Antibody substitutions against an Acinetobacter LprI-like protein

The target was the lysozyme inhibitor LprI-like N-terminal domain-containing protein from Acinetobacter.

Target sequence: MMKYLTNLIFYAFLSTSICSIAYAKCNQTDQLQTYSCMEQQLKTDKVKMNKIYQRIYQQYDAKNKALLEKAQKAWLSYRDAQCTELTGSLYYGAMGLASGFAHLDCEMNATQFRLKELTSLLEGQ

Starting antibody Fv, numbered sequentially along each chain: VH: QITLKESGPTLVKPTQTLTLTCTFSGFSLSSSLVGVSWIRQPPGKALEWLASIYHYGDNQNNPSLKSRLTVTKDTSKNQVVLTMTNMDPVDTATYYCARLGFTGSGIPYMDVWGQGTLVTVSS VL: DIQMTQSPSSLSTSVGDRVTITCRASQGINNSLAWYQQKPGKAPKLLIYAASNLQSGVASRFSGSGSGTDFTFTISSLQPEDVATYFCQQLYKAPPTFGQGTKLEIK

The predicted pose of the binder on its target:
Amino acid sequence: MMKYLTNLIFYAFLSTSICSIAYAKCNQTDQLQTYSCMEQQLKTDKVKMNKIYQRIYQQYDAKNKALLEKAQKAWLSYRDAQCTELTGSLYYGAMGLASGFAHLDCEMNATQFRLKELTSLLEGQ
Amino acid sequence: QITLKESGPTLVKPTQTLTLTCTFSGFSLSSSLVGVSWIRQPPGKALEWLASIYHYGDNQNNPSLKSRLTVTKDTSKNQVVLTMTNMDPVDTATYYCARLGFTGSGIPYMDVWGQGTLVTVSS
Amino acid sequence: DIQMTQSPSSLSTSVGDRVTITCRASQGINNSLAWYQQKPGKAPKLLIYAASNLQSGVASRFSGSGSGTDFTFTISSLQPEDVATYFCQQLYKAPPTFGQGTKLEIK
Repeated sequence: MMKYLTNLIFYAFLSTSICSIAYAKCNQTDQLQTYSCMEQQLKTDKVKMNKIYQRIYQQYDAKNKALLEKAQKAWLSYRDAQCTELTGSLYYGAMGLASGFAHLDCEMNATQFRLKELTSLLEGQ
Repeated sequence: QITLKESGPTLVKPTQTLTLTCTFSGFSLSSSLVGVSWIRQPPGKALEWLASIYHYGDNQNNPSLKSRLTVTKDTSKNQVVLTMTNMDPVDTATYYCARLGFTGSGIPYMDVWGQGTLVTVSS
Repeated sequence: DIQMTQSPSSLSTSVGDRVTITCRASQGINNSLAWYQQKPGKAPKLLIYAASNLQSGVASRFSGSGSGTDFTFTISSLQPEDVATYFCQQLYKAPPTFGQGTKLEIK
């Protein structure tokens, strides 16, 4: 609860255009820097997703909390199957950073989509 | 200073399971874009890659040994563990662990190796 | 698997001579190639990575060149401490494979 209530850290996240610029800036010539930038953006997106999830959770009654939890667990299972198992199999033979980038790209897309879904739940009051 | 060291049994009987631990210092799999690879060398023969494990948790295993190999990590202890089942005398080799890094263009390299440990598989 | 064919298998030459060792890949590997030195009873030591990049702390008499399938490792002036086995490794595709090695000796 406290880390979501201390939103002074997050008022710097007022603009979704900053997030879009961060994705564009991650595409650098140095692949180690690009990878690190993308990894940090994914961590930021996961924090956003968890914050919105907790705000919804706090508003819901016990029945709807259980349904939300069930949906989130199913989504986590989908993400792991898609981004780790399937993507890992498709990129198994690569020795460079290609498999790491494929994994990150998959997780970033899944997390951004989930963020849209959870935001709609929060705003559909 | 980056170091890696292999530890585990030096004598194993046929059919037994080998467990080797790579303990490293000077880098962390949780904070650096690196991996750890296991490589073996039979006496007088070429090096053979066994497996790699990366900071992001994905594994690659040599397909010729795939069902025999398991690689796990304990990032809090700076350790990587290789398990190899159903050992046979042909598996007698010096076993190494090595750090796997990448250039800025994403090209991998194995820059720091452990001293190696000889594992003899004999009845 | 990508096979690495190394030549020659052994070489005997004099201090101060130029040494050339070649490595050929069975398919294109771009520049994802490393060269190692190994002395008896010791772990391999990385000398060259990405075909031509000298590893930190390695003497400048060592160099590498090539891309695609044909690669060359050179010692510009052989020193007594360079007696070792040298081998290449491709890191383009799993499994990363090694050449069989070149045993280098001094006459």

Every structure and outcome here came from computational prediction rather than measurement.

The first design, light-chain Y to I at position 92 and P to Y at position 96, sent predicted affinity far down. Light-chain Y92 had only grazed target G93 and M95, while the proline had packed against M95. The variant could not be placed reliably, so the cause was unclear. The starting antibody remained the template for further substitutions.

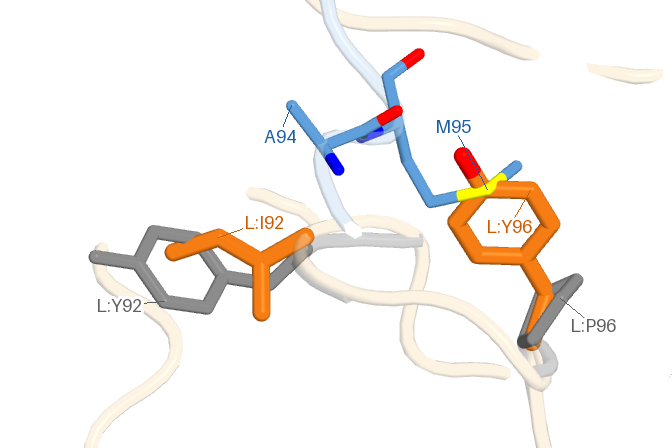
Light-chain Y92I and P96Y are laid onto the earlier pose near target A94 and M95, with old side chains gray, new ones orange and target residues blue. Here and below, any dashes link polar atoms that lie close in one sampled model; the text goes by what most predictions agree on, which may be fewer bonds.

Predicted affinity following heavy-chain S to T at position 105, with light-chain L to A at position 91 and A to L at position 94, turned out lower. Heavy-chain S105 and light-chain A94 had hydrogen-bonded through their backbones to target Q31 and G93, respectively. That alanine also lay against target G93 and M95, and light-chain L91 brushed M95. Leucine may have been too large for the alanine's place, but no dependable pose emerged to show it.

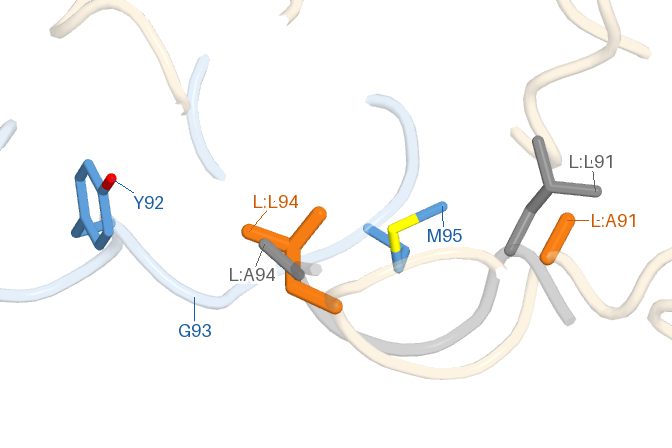
Light-chain A94L and L91A appear with target Y92, G93 and M95.

Once heavy-chain Y to W at position 54 and G to L at position 106 were in the sequence, with light-chain L to F at position 91, affinity was expected to be far lower. The glycine had skimmed target Q31, G96 and L97, and the other two residues target M95. All three grew, suggesting crowding, although the new pose was uncertain.

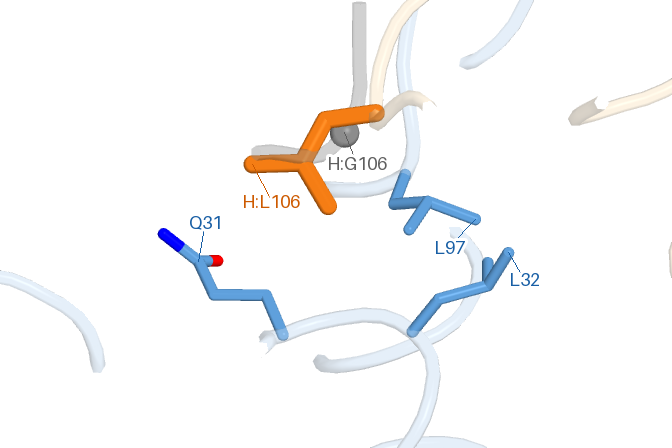
Heavy-chain G106L appears with target Q31, L32 and L97.

Heavy-chain D to F at position 58 and light-chain K to T at position 93 moved predicted affinity up. The aspartate had hardly reached target T84 and H103, whereas phenylalanine packed against target G88 and Y92. Threonine replaced the lysine's faint contacts with a hydrogen bond to the target G93 backbone. Either the ring's packing or the new bond could have helped, and this design became the template.

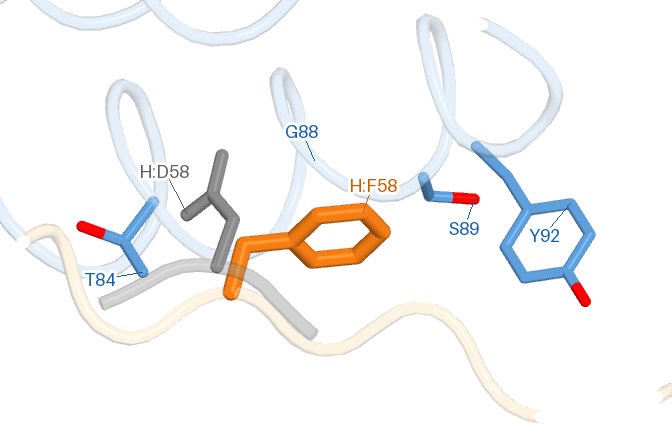
Heavy-chain D58F appears with target T84, G88, S89 and Y92, the old binder laid onto the new pose.

Computed affinity following light-chain L to K at position 91 and P to V at position 96 turned out far lower. Both original residues had met target M95, the leucine only lightly. A charge beside that nonpolar side chain, or loss of the proline's shape, could have been costly, but no trustworthy pose was available.

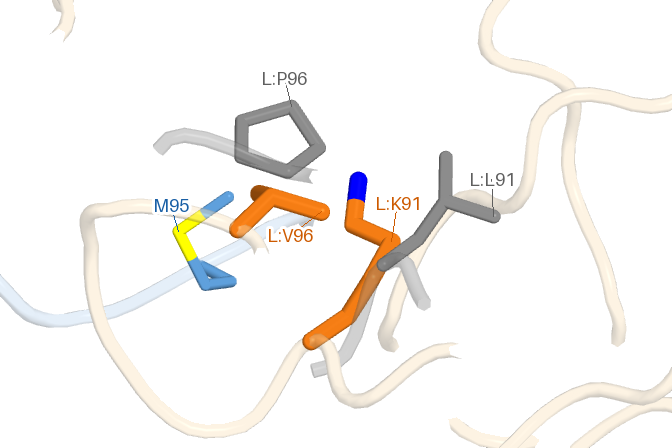
Light-chain L91K and P96V appear with target M95.

Once heavy-chain Y to W at position 56 and G to S at position 104 were in place, affinity was predicted to be higher. Tryptophan kept the tyrosine's packing against target S99, G100 and H103 and its hydrogen bond to S99. It lost a bond to the G100 backbone, but its larger ring system reached target Y35 and L97. Serine kept the glycine's backbone bond to target Q31 and added contact with D30. Nearby, heavy-chain H55 gained packing against target Y35 and a hydrogen bond to E39, while heavy-chain F58 traded target Y92 for T84. This design became the template.

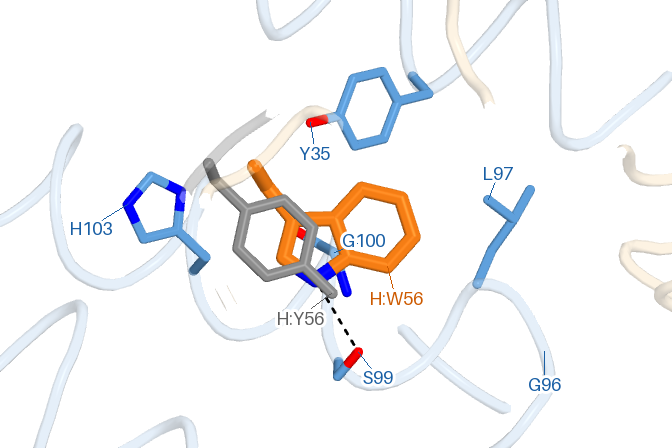
Heavy-chain Y56W appears with target Y35, L97, S99, G100 and H103.

Heavy-chain L to I at position 100 and light-chain L to W at position 91 left predicted affinity about flat. Both leucines had grazed target M95; tryptophan still did, while isoleucine made no lasting contact. Light-chain Y92 gained packing against M95 as heavy-chain P108 lost it, and bonds to the target G93 and A94 backbones disappeared. The contacts did not explain why this cost so little, and the template stayed.

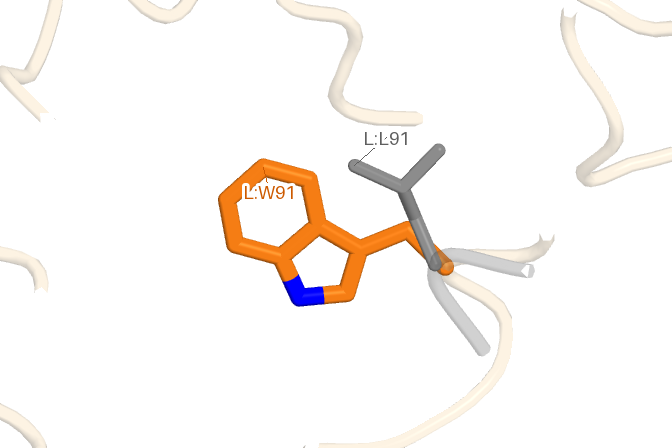
Light-chain L91W appears with no target residue near enough to draw.

Modelled affinity following heavy-chain F to Y at position 102 and light-chain T to S at position 93 turned out essentially unchanged. Either ring rested against target G96 and L97, so the added hydroxyl seemed to offer little. Serine lost the threonine's bond to the target G93 backbone, suggesting that this bond was dispensable. Neither substitution was kept.

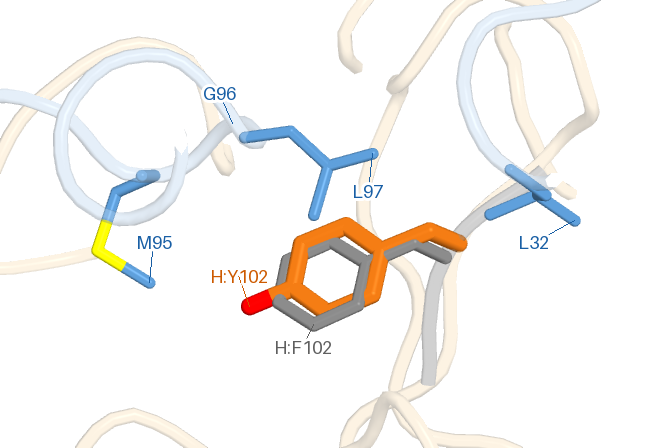
Heavy-chain F102Y appears with target L32, M95, G96 and L97.

Once heavy-chain Y to M at position 54 and light-chain Y to N at position 92 were introduced, affinity was expected to be about the same. Both tyrosines had been marginal neighbours of target M95, which probably explained the tolerance. Methionine made no steady contact, asparagine stayed marginal, and light-chain T93 lost its bond to target G93. The template was retained.

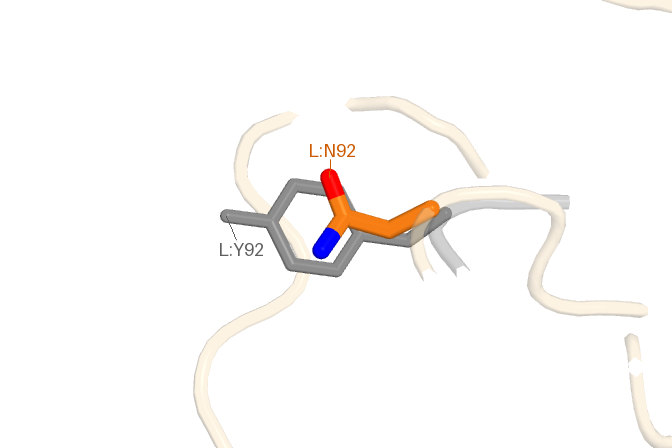
Light-chain Y92N appears with no target residue near enough to draw.

Heavy-chain W to Y at position 56 and S to G at position 105 brought predicted affinity down. Glycine preserved the backbone bond to target Q31. Tyrosine regained the bond to target G100 but gave up packing against Y35, L97 and H103, and heavy-chain F58 lost target T84 and H103. Reduced aromatic packing was the likelier cause, though it was not isolated.

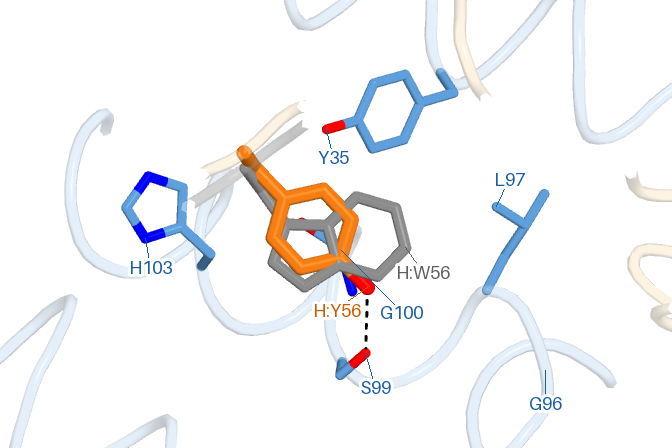
Heavy-chain W56Y appears with target Y35, L97, S99, G100 and H103.

Predicted affinity following light-chain L to W at position 91 and P to F at position 96 turned out far lower. Tryptophan, like leucine, merely brushed target M95, but phenylalanine lost the proline's packing there. Light-chain A94 also stopped packing against target G93, and heavy-chain F58 against target T84. Because the tryptophan had been tolerated in another pairing, replacing the compact proline looked like the main cost.

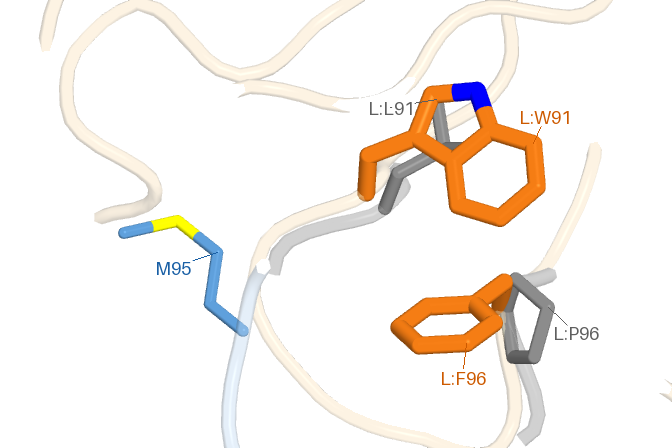
Light-chain P96F and L91W appear with target M95.

Once heavy-chain H to F at position 55 and W to Y at position 56 were in the sequence, computed affinity was far lower. Phenylalanine packed against target Y35 and L97 but had no donor to replace the histidine's bond to E39. Tyrosine again missed target Y35 and L97, and heavy-chain L33 lost L97 too. The drop exceeded that of the earlier tyrosine reversion, suggesting that the histidine's polar contact mattered.

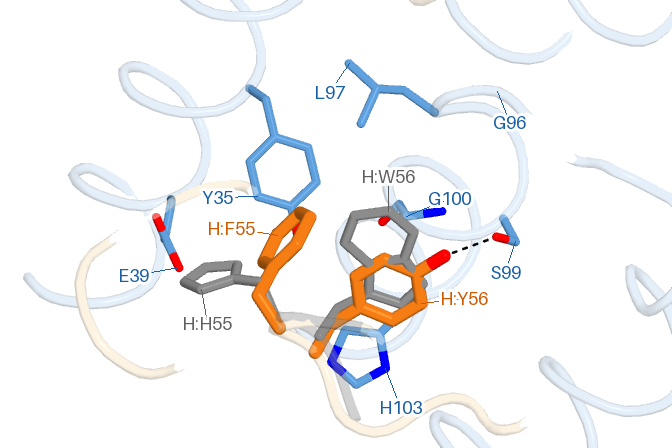
Heavy-chain H55F and W56Y appear with target Y35, E39, L97 and S99.

Heavy-chain S to M at position 104 and P to W at position 108, with light-chain P to L at position 96, sent predicted affinity far down. Methionine exchanged the serine's contacts with target D30 and Q31 for packing against L32. Both proline replacements still met target M95, and tryptophan bonded to the G96 backbone. However, heavy-chain H55 ceded its bond with target E39 to heavy-chain S32, and heavy-chain L33 lost target L32. The added bulk may have displaced the interface.

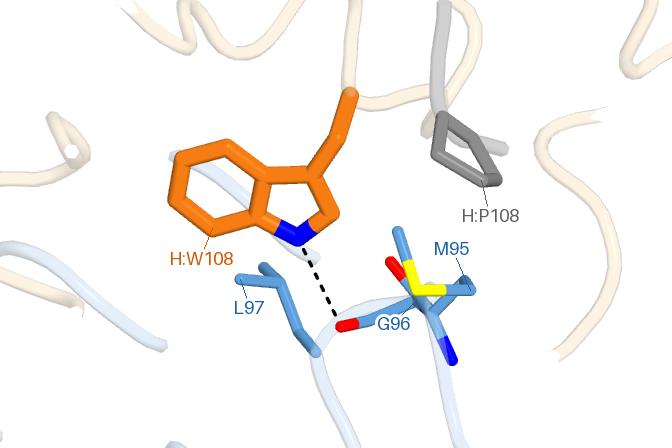
Heavy-chain P108W appears with target M95, G96 and L97.

Modelled affinity following heavy-chain F to H at position 58 and G to V at position 106 turned out far lower. Phenylalanine had covered target T84, T87, G88, S99 and H103; the smaller, more polar histidine kept only G88. Valine pressed against target Q31 and L97, but heavy-chain S105 lost its bond to Q31, and heavy-chain L33 and P108 lost packing. Valine may have made its contacts at its neighbours' expense.

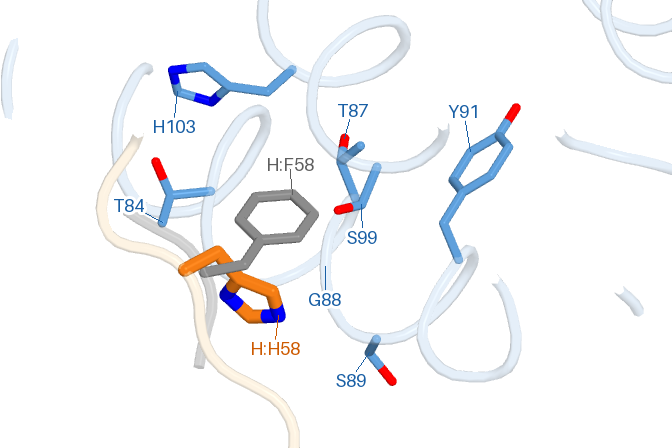
Heavy-chain F58H appears with target T84, T87, G88, S99 and H103.

Once heavy-chain F to Y at position 58 and Q to K at position 60 were in place, with light-chain T to S at position 93, affinity was predicted to be higher. Tyrosine kept the ring's packing and added hydrogen bonds to the target backbone at C83 and G88. Lysine kept the glutamine's bonds to the target Y92 and A94 backbones and added Y91, while heavy-chain Y54 gained a bond to the target M95 backbone. Serine again lost the bond to target G93, so the benefit probably came from the heavy-chain pair, whose donors suited backbone carbonyls. All three substitutions entered the template.

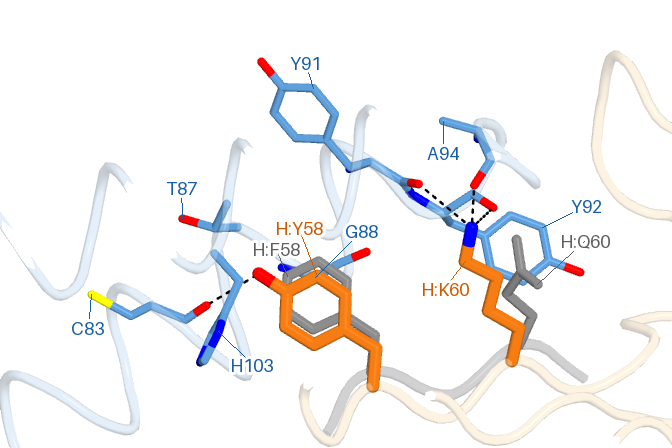
Heavy-chain F58Y and Q60K appear with target C83, G88, Y91, Y92 and A94.

Heavy-chain W to D at position 56 and K to L at position 60 drove predicted affinity far down. Aspartate bonded to target Y35 but replaced none of the tryptophan's broad packing. Leucine lay against target Y92 and G93 but could not donate the lysine's hydrogen bonds. Heavy-chain Y58 also shifted from target G88 toward G93 and A94. Either substitution could have caused the loss.

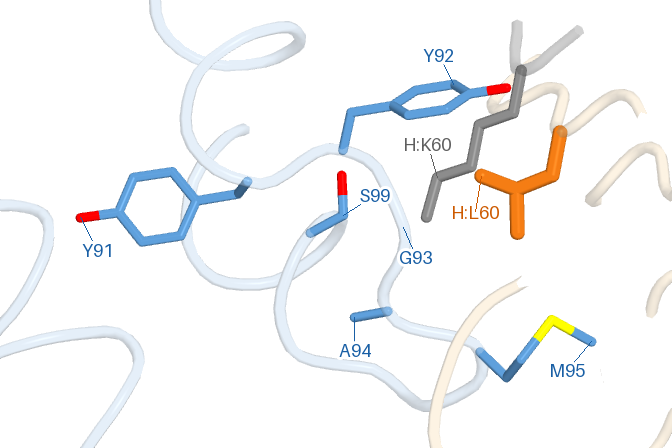
Heavy-chain K60L appears with target Y91, Y92, G93 and A94.

Predicted affinity following heavy-chain Y to W at position 54 and W to F at position 56, with light-chain S to K at position 93, turned out far lower. The new tryptophan lost the tyrosine's bond to target M95. Phenylalanine packed only against target H103 and L104, and heavy-chain H55 lost its bond to target E39. Lysine remained as peripheral as serine, pointing to the heavy-chain pair as the likelier cause.

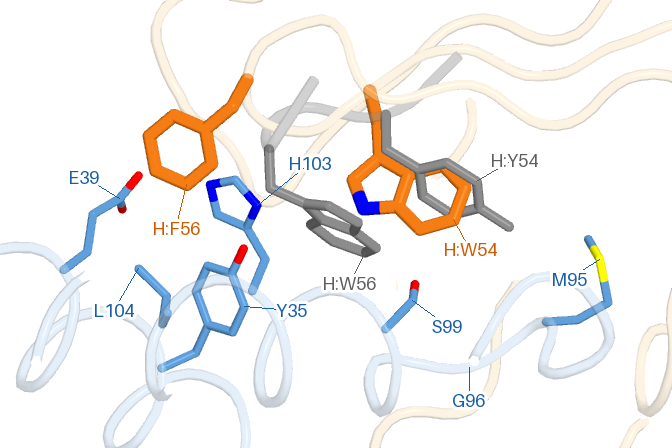
Heavy-chain Y54W and W56F appear with target Y35, E39, M95, H103 and L104.

The best design carried heavy-chain W56, Y58, K60 and S104 and light-chain S93, and was predicted to bind far better than the start.

Its sequence: VH: QITLKESGPTLVKPTQTLTLTCTFSGFSLSSSLVGVSWIRQPPGKALEWLASIYHWGYNKNNPSLKSRLTVTKDTSKNQVVLTMTNMDPVDTATYYCARLGFTSSGIPYMDVWGQGTLVTVSS VL: DIQMTQSPSSLSTSVGDRVTITCRASQGINNSLAWYQQKPGKAPKLLIYAASNLQSGVASRFSGSGSGTDFTFTISSLQPEDVATYFCQQLYSAPPTFGQGTKLEIK

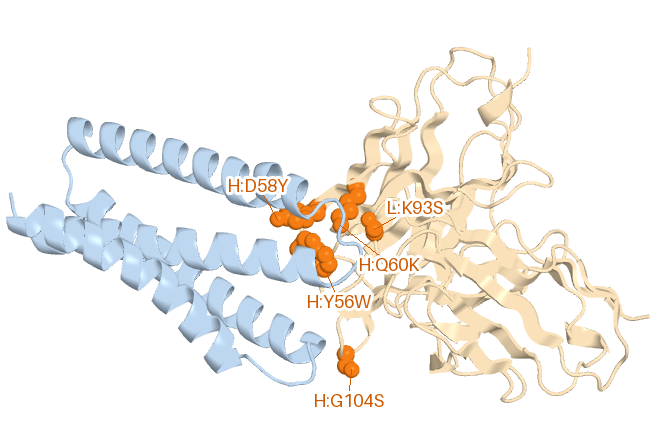
The final complex shows the target in pale blue, the binder in pale orange and side chains that differ from the start as orange spheres.

The predictions favored large aromatics against the target's helices: tryptophan at heavy-chain position 56, spanning target Y35 and L97 to H103, and tyrosine at heavy-chain position 58, combining packing with bonds to the backbone. Beside them they favored hydrogen-bond donors, heavy-chain H55 for target E39 and heavy-chain K60 for the backbone around target Y92. Heavy-chain L33 and an aromatic at position 102 covered target L97, while small residues at heavy-chain positions 104 and 105 held target Q31 through their backbones.

Around target G93 to L97, the predictions favored keeping compact residues: heavy-chain G106 and P108, and light-chain A94 and P96. They disfavored adding bulk there, shrinking the rings at heavy-chain positions 56 and 58, or replacing the neighbouring donors with nonpolar side chains. Because every design combined substitutions, each single-position preference remained an inference.